Researcher: A loop phenylalanine sits between hydrophobic and acidic residues at the site on our target, a ubiquitin-like domain-containing protein from Eubacteriales.

The target sequence is: MILVDVRIPAVDATYDFMLDENTPVEQIKMEIIEMVAKQTQSGKPENTEEFMLFSTKEKRQLQGNRTLYEAGIKDGHSLMLV

The starting nanobody is: QVQLQESGGGLVQAGDSLRLSCAASGRTSSIKNMGWFRQAPGKEREFVAGIAKLFGATHYADFVKGRFTISRDNVKNTVYLQMNSLKPEDTAVYYCAASNAYSPREFRRGVDYWGQGTQVTVSS

How do they meet?

Modeller: The binder's CDR2 covers that phenylalanine, target F51, and the hydrophobic patch beside it, while CDR1 reaches target E50 and CDR3 lies against target P9. Numbering is sequential along each chain, not by an antibody scheme. All structures and binding outcomes here are computed, not measured.

Researcher: Binder F55 in CDR2 nestles among target I8, V11, I33, V36, A37 and L81. Is F55->I an upgrade?

Modeller: No, it's a predicted downgrade. No reliable pose emerges, but isoleucine is probably too short to fill this hollow.

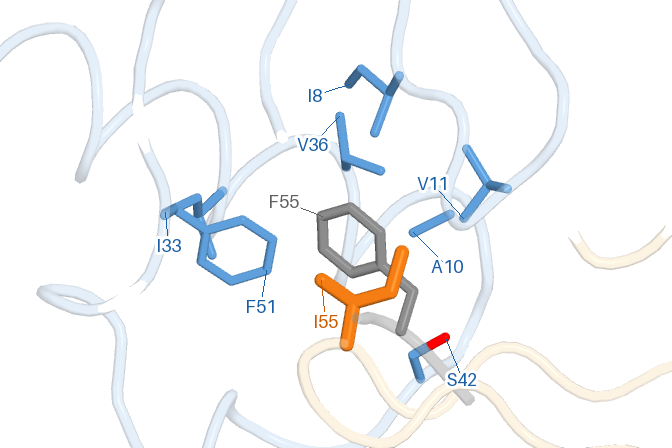
F55->I, old side chain gray and new orange, with target residues including I8, V11, I33 and V36 in blue. In every panel, a dashed line is a polar contact in that particular model; some don't hold up in repeat predictions, and the text doesn't count them.

Researcher: Binder L54 touches target A10, F51 and L81. Does L54->F weaken or strengthen binding?

Modeller: Neither; predicted binding is steady. The ring meets target E50 and F51, while binder K53 loses F51 and binder F55 trades L81 for F51, apparently an even exchange. The starting design remains the reference, our best so far.

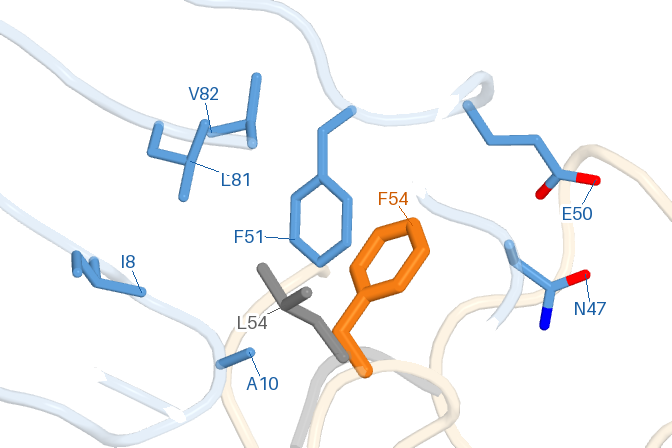
L54->F beside target E50, F51 and L81.

Researcher: In CDR1, S29 grazes target E50; in CDR3, Y102 rests on target P9 and V82. Is S29->N/Y102->R worse at binding?

Modeller: Yes, it is predicted to be worse, and its placement is uncertain. This trial alone cannot say which change is responsible.

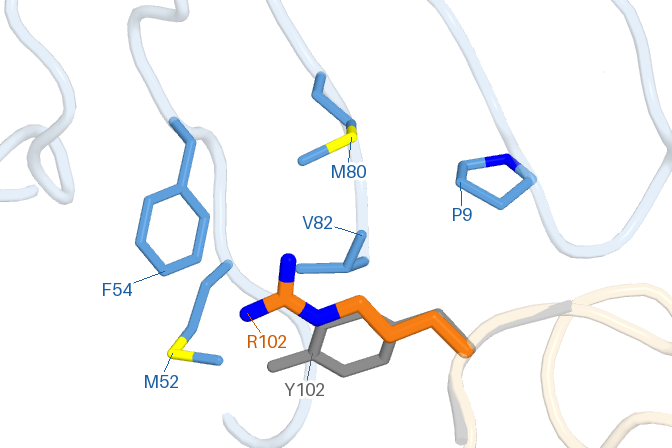
Y102->R near target P9, M52 and V82.

Researcher: CDR3's R105 forms a salt bridge with target D12 but sits near the positive target R7. How does R105->M look?

Modeller: Unremarkable, with modelled binding unchanged. Methionine makes no lasting contact, so losing an attraction and a repulsion may cancel out.

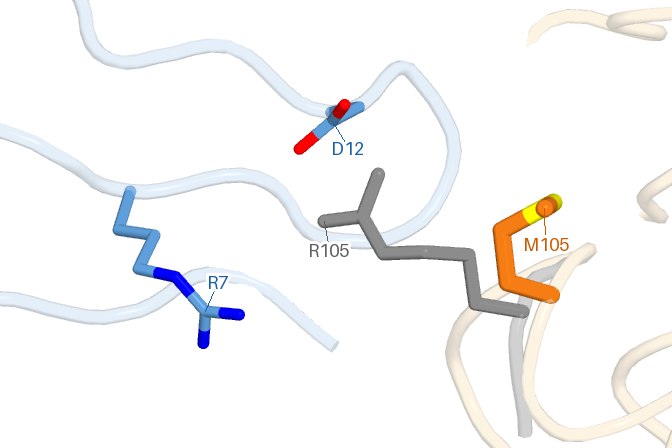
R105->M with target R7 and D12.

Researcher: Back at binder F55 in its hydrophobic hollow, is F55->Y an upgrade?

Modeller: No, the prediction is a downgrade, without a dependable pose. Burying the added hydroxyl among nonpolar side chains is probably costly.

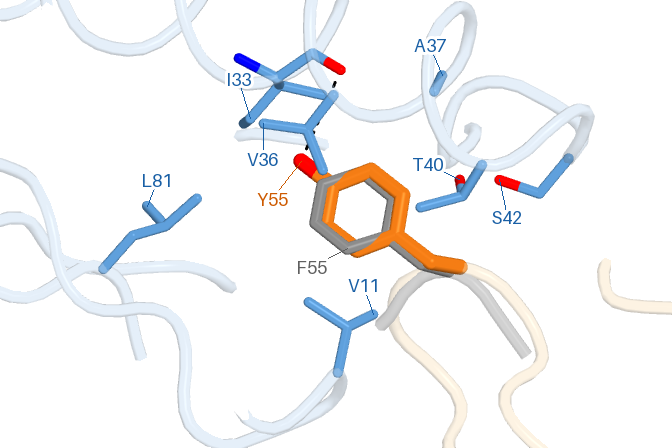
F55->Y among target I33, V36, A37 and T40.

Researcher: Does F55->W, in that same hollow, weaken or strengthen binding?

Modeller: It weakens predicted binding, again leaving the pose unresolved. Tryptophan may be too bulky, which suggests that shape matters here as well as hydrophobicity.

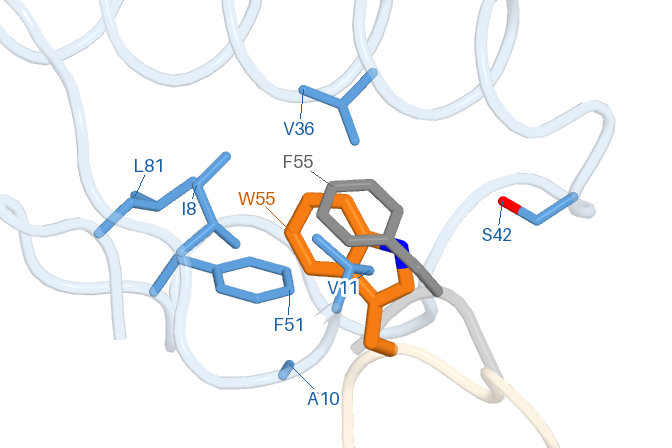
F55->W near target I8, V11, V36 and L81.

Researcher: CDR1's K32 hydrogen-bonds to the target E50 backbone, and CDR3's N100 has no stable contact. Is K32->R/N100->Y worse than the reference?

Modeller: No, it is predicted to be far better and becomes the reference. R32 keeps the hydrogen bond and adds packing against target F51 and V82, though binder L54 loses target A10. Y100 makes no consistent contact. Arginine's broad, flat end may explain the gain, but the changes are not separated here.

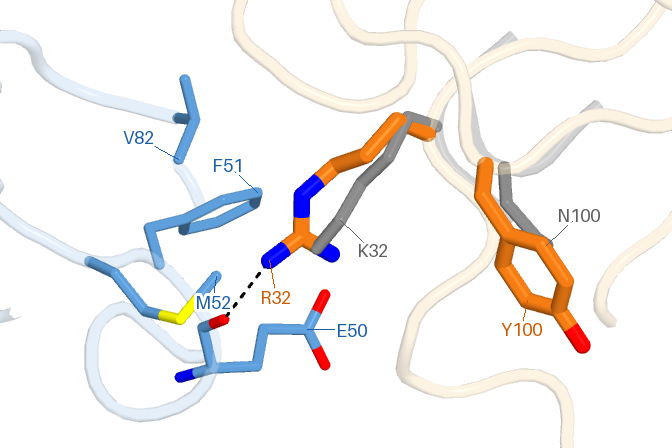
K32->R/N100->Y with target E50, F51 and V82.

Researcher: Binder L54 now touches target F51 and L81, and binder Y102 touches target P9 and V82. How does L54->P/Y102->P look?

Modeller: Poor; computed binding deteriorates. P54 keeps F51 and P102 keeps P9, and they add backbone hydrogen bonds to target E46 and A10, respectively. Binder N74 also reaches E46, but binder F55 leaves target I8 for S42 and P45. The new bonds seemingly cannot repay the lost hydrophobic packing.

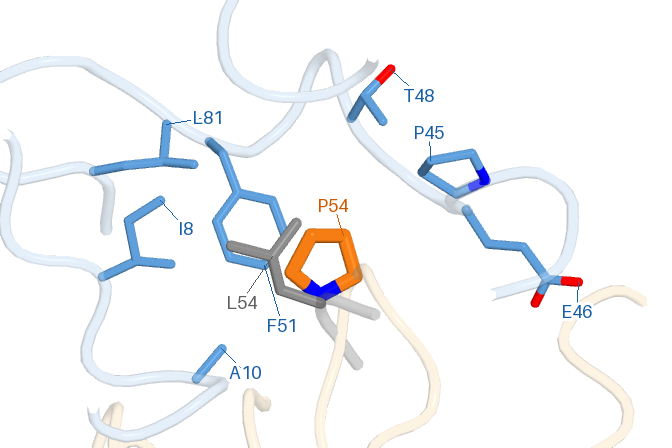
L54->P near target E46, F51 and L81.

Researcher: Is Y102->P alone, at that contact with target P9 and V82, an upgrade?

Modeller: No, it's a predicted sideways move, so Y102 stays. Proline preserves both contacts, which points to L54->P as the likely problem in the pair.

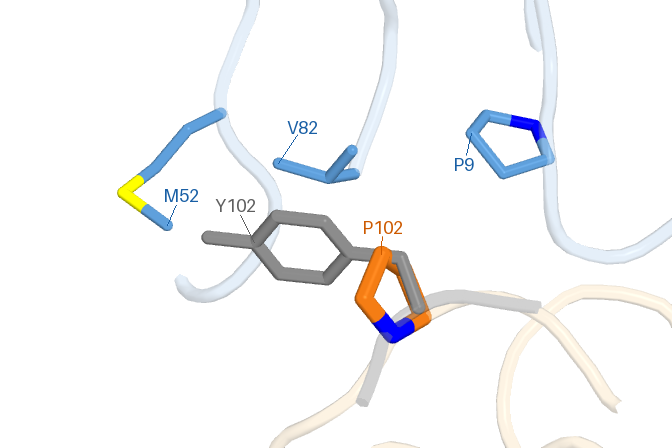
Y102->P against target P9 and V82.

Researcher: CDR3's P104 only brushes target P9 and A10. Does P104->L weaken or strengthen binding?

Modeller: It weakens modelled binding. Leucine finds no stable partner, and binder R32 loses target F51, although binder L54 regains A10. Proline's rigidity may hold the loop in shape.

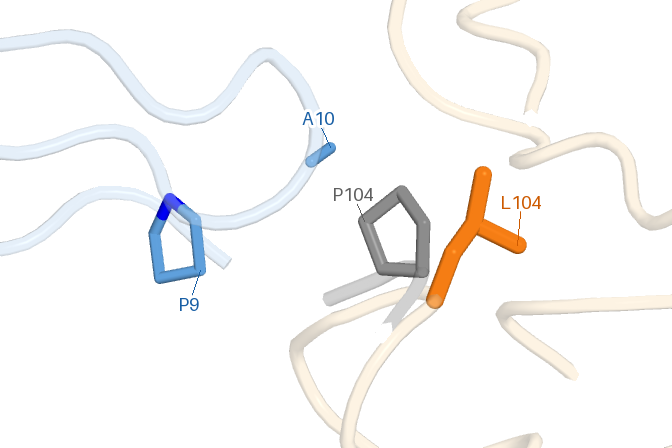
P104->L beside target P9 and A10.

Researcher: Binder S29 skims target E50. Is S29->N by itself worse?

Modeller: No, it is predicted to be equivalent, and is not kept. Asparagine holds no contact. That suggests Y102->R caused the earlier paired loss, perhaps by putting charge on a nonpolar surface, though the reference has since changed.

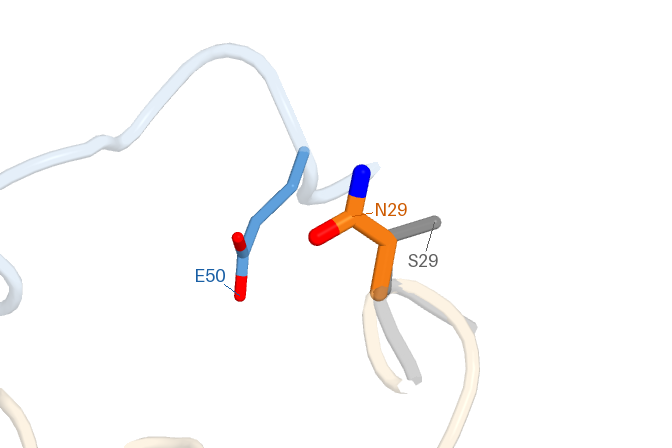
S29->N near target E50.

Researcher: CDR3's S103 lies against target P9. How does S103->M look?

Modeller: Very poor; predicted binding deteriorates sharply, with no trustworthy pose. There may be room for only a small side chain.

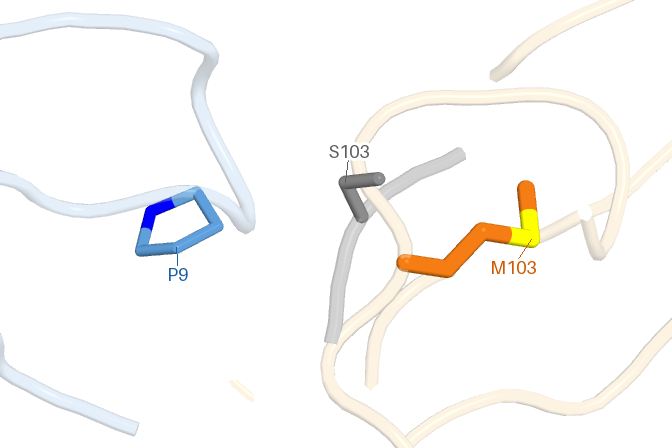
S103->M beside target P9.

Researcher: Binder R32 engages target E50, F51 and V82, while binder L54 touches target F51 and L81. Is R32->K/L54->D an upgrade?

Modeller: No, it's a computed downgrade. K32 has no firm contact, and D54 keeps only F51. Binder K53 loses its E50 salt bridge and F51 packing, while binder F55 shifts from target I8 to P45 and F51. A carboxylate probably suits this oily patch badly, but either change could contribute.

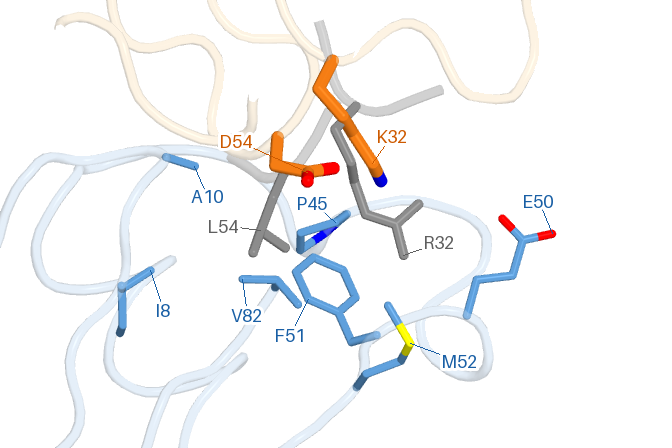
R32->K/L54->D with target E50, F51 and V82.

Researcher: Does R32->Q alone, at those E50, F51 and V82 contacts, weaken or strengthen binding?

Modeller: It greatly weakens predicted binding. Glutamine holds none of them. CDR2 rearranges, with L54 trading target L81 for V82, and binder Y102 loses target P9. Arginine's reach and charge may help seat the whole interface.

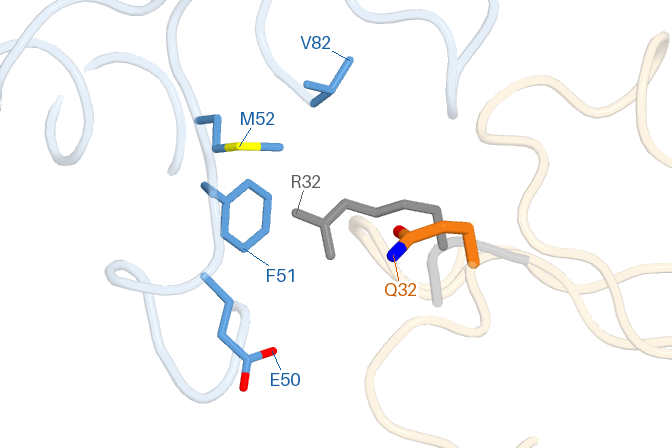
R32->Q near target E50, F51 and V82.

Researcher: CDR2's A52 scarcely reaches target A10. Is A52->T worse?

Modeller: No, it is predicted to be better, and joins the reference. Threonine sits snugly against A10, probably filling a small gap.

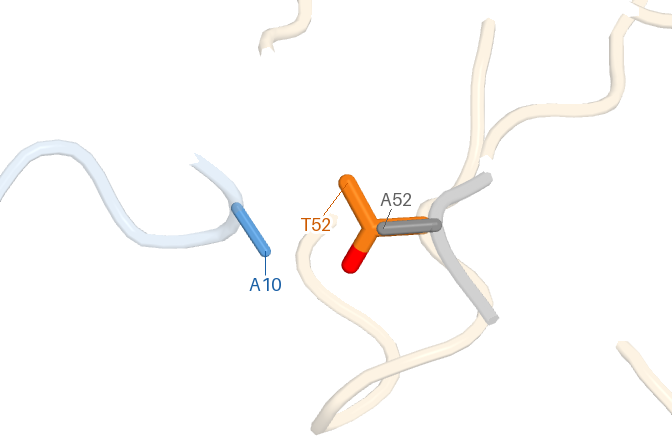
A52->T beside target A10.

Researcher: In this reference, binder R32 bonds to the target E50 backbone and leans on F51. How does R32->Y look?

Modeller: Very poor; expected binding falls steeply, and no convincing pose appears. A flat ring apparently cannot replace arginine's flexible, charged hydrogen-bond donor.

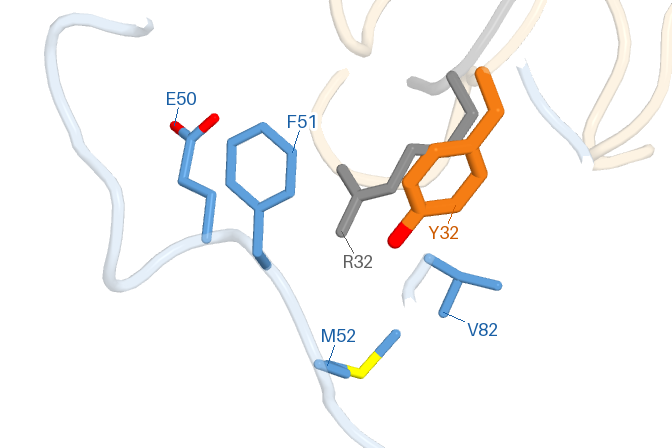
R32->Y near target E50, F51 and M52.

Researcher: CDR2's G56 has no regular contact with the target. Is G56->R an upgrade?

Modeller: Yes, it's a predicted upgrade and is carried forward. Arginine hydrogen-bonds to the target S42 backbone and forms a salt bridge with target E46, plausibly extending the interface onto the polar rim.

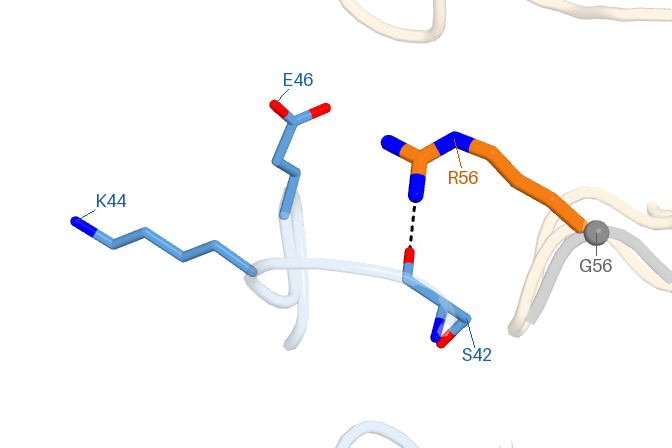
G56->R with target S42, K44 and E46.

Researcher: Binder L54 still rests on target F51 and L81. Does L54->F weaken or strengthen binding in this reference?

Modeller: It weakens predicted binding, so leucine stays. The ring meets target E50, F51 and V82, and binder F55 gains F51, but binder R32 loses F51 and V82 and binder S29 loses E50. The ring probably competes with arginine for packing that lysine did not make, which would explain the earlier neutral result.

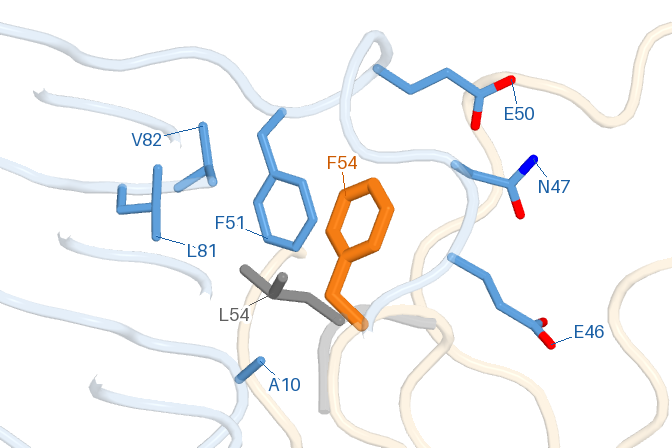
L54->F among target E50, F51, L81 and V82.

Researcher: Binder P104 now sits against target A10. Is P104->R worse?

Modeller: Yes, it is modelled as worse. R104 gains a salt bridge to target D12, but binder R56 loses its bridge to target E46, and binder S29 and R32 lose packing on target E50 and V82, respectively. As with leucine, removing proline may disturb how the binder sits.

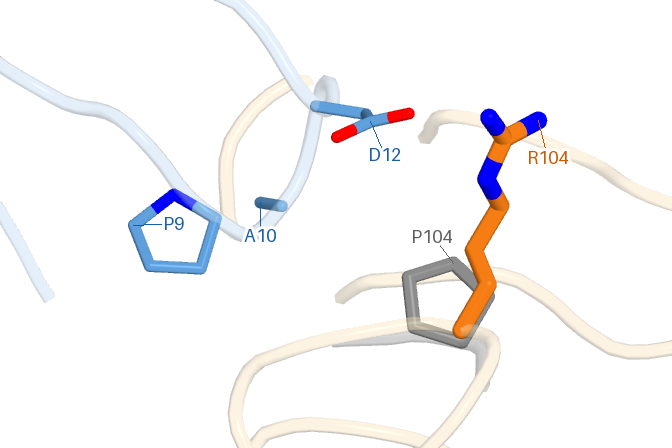
P104->R near target P9, A10 and D12.

Researcher: Which design is best overall?

Modeller: The one carrying K32->R/A52->T/G56->R/N100->Y, predicted to bind far better than the start, with a confidently modelled interface.

Its sequence is: QVQLQESGGGLVQAGDSLRLSCAASGRTSSIRNMGWFRQAPGKEREFVAGITKLFRATHYADFVKGRFTISRDNVKNTVYLQMNSLKPEDTAVYYCAASYAYSPREFRRGVDYWGQGTQVTVSS

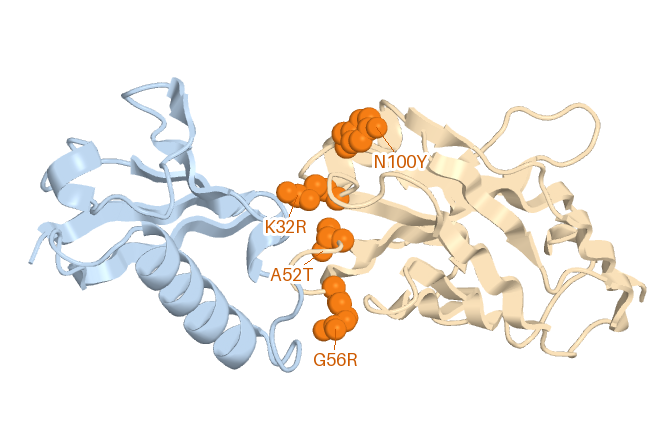
The whole final complex, target pale blue and binder pale orange, with side chains that differ from the start as orange spheres.

Researcher: What does this target want from a binder?

Modeller: The predictions favor a closely fitted hydrophobic core: phenylalanine at binder position 55 in the hollow, leucine at 54 against target F51 and L81, and threonine at 52 against target A10. Around it they favor long, positive side chains, with binder R32 and K53 engaging target E50 and F51, and binder R56 reaching target E46. In CDR3 they favor a small serine at 103 and proline at 104, while tyrosine or proline serves at 102. The contribution of binder Y100 remains unresolved.

They disfavor reshaping binder F55, replacing R32 or P104, adding bulk at 54 or 103, and probably putting proline at 54 or charge at 54 or 102. A new salt bridge or hydrogen bond is not expected to help when it costs the contacts already in place.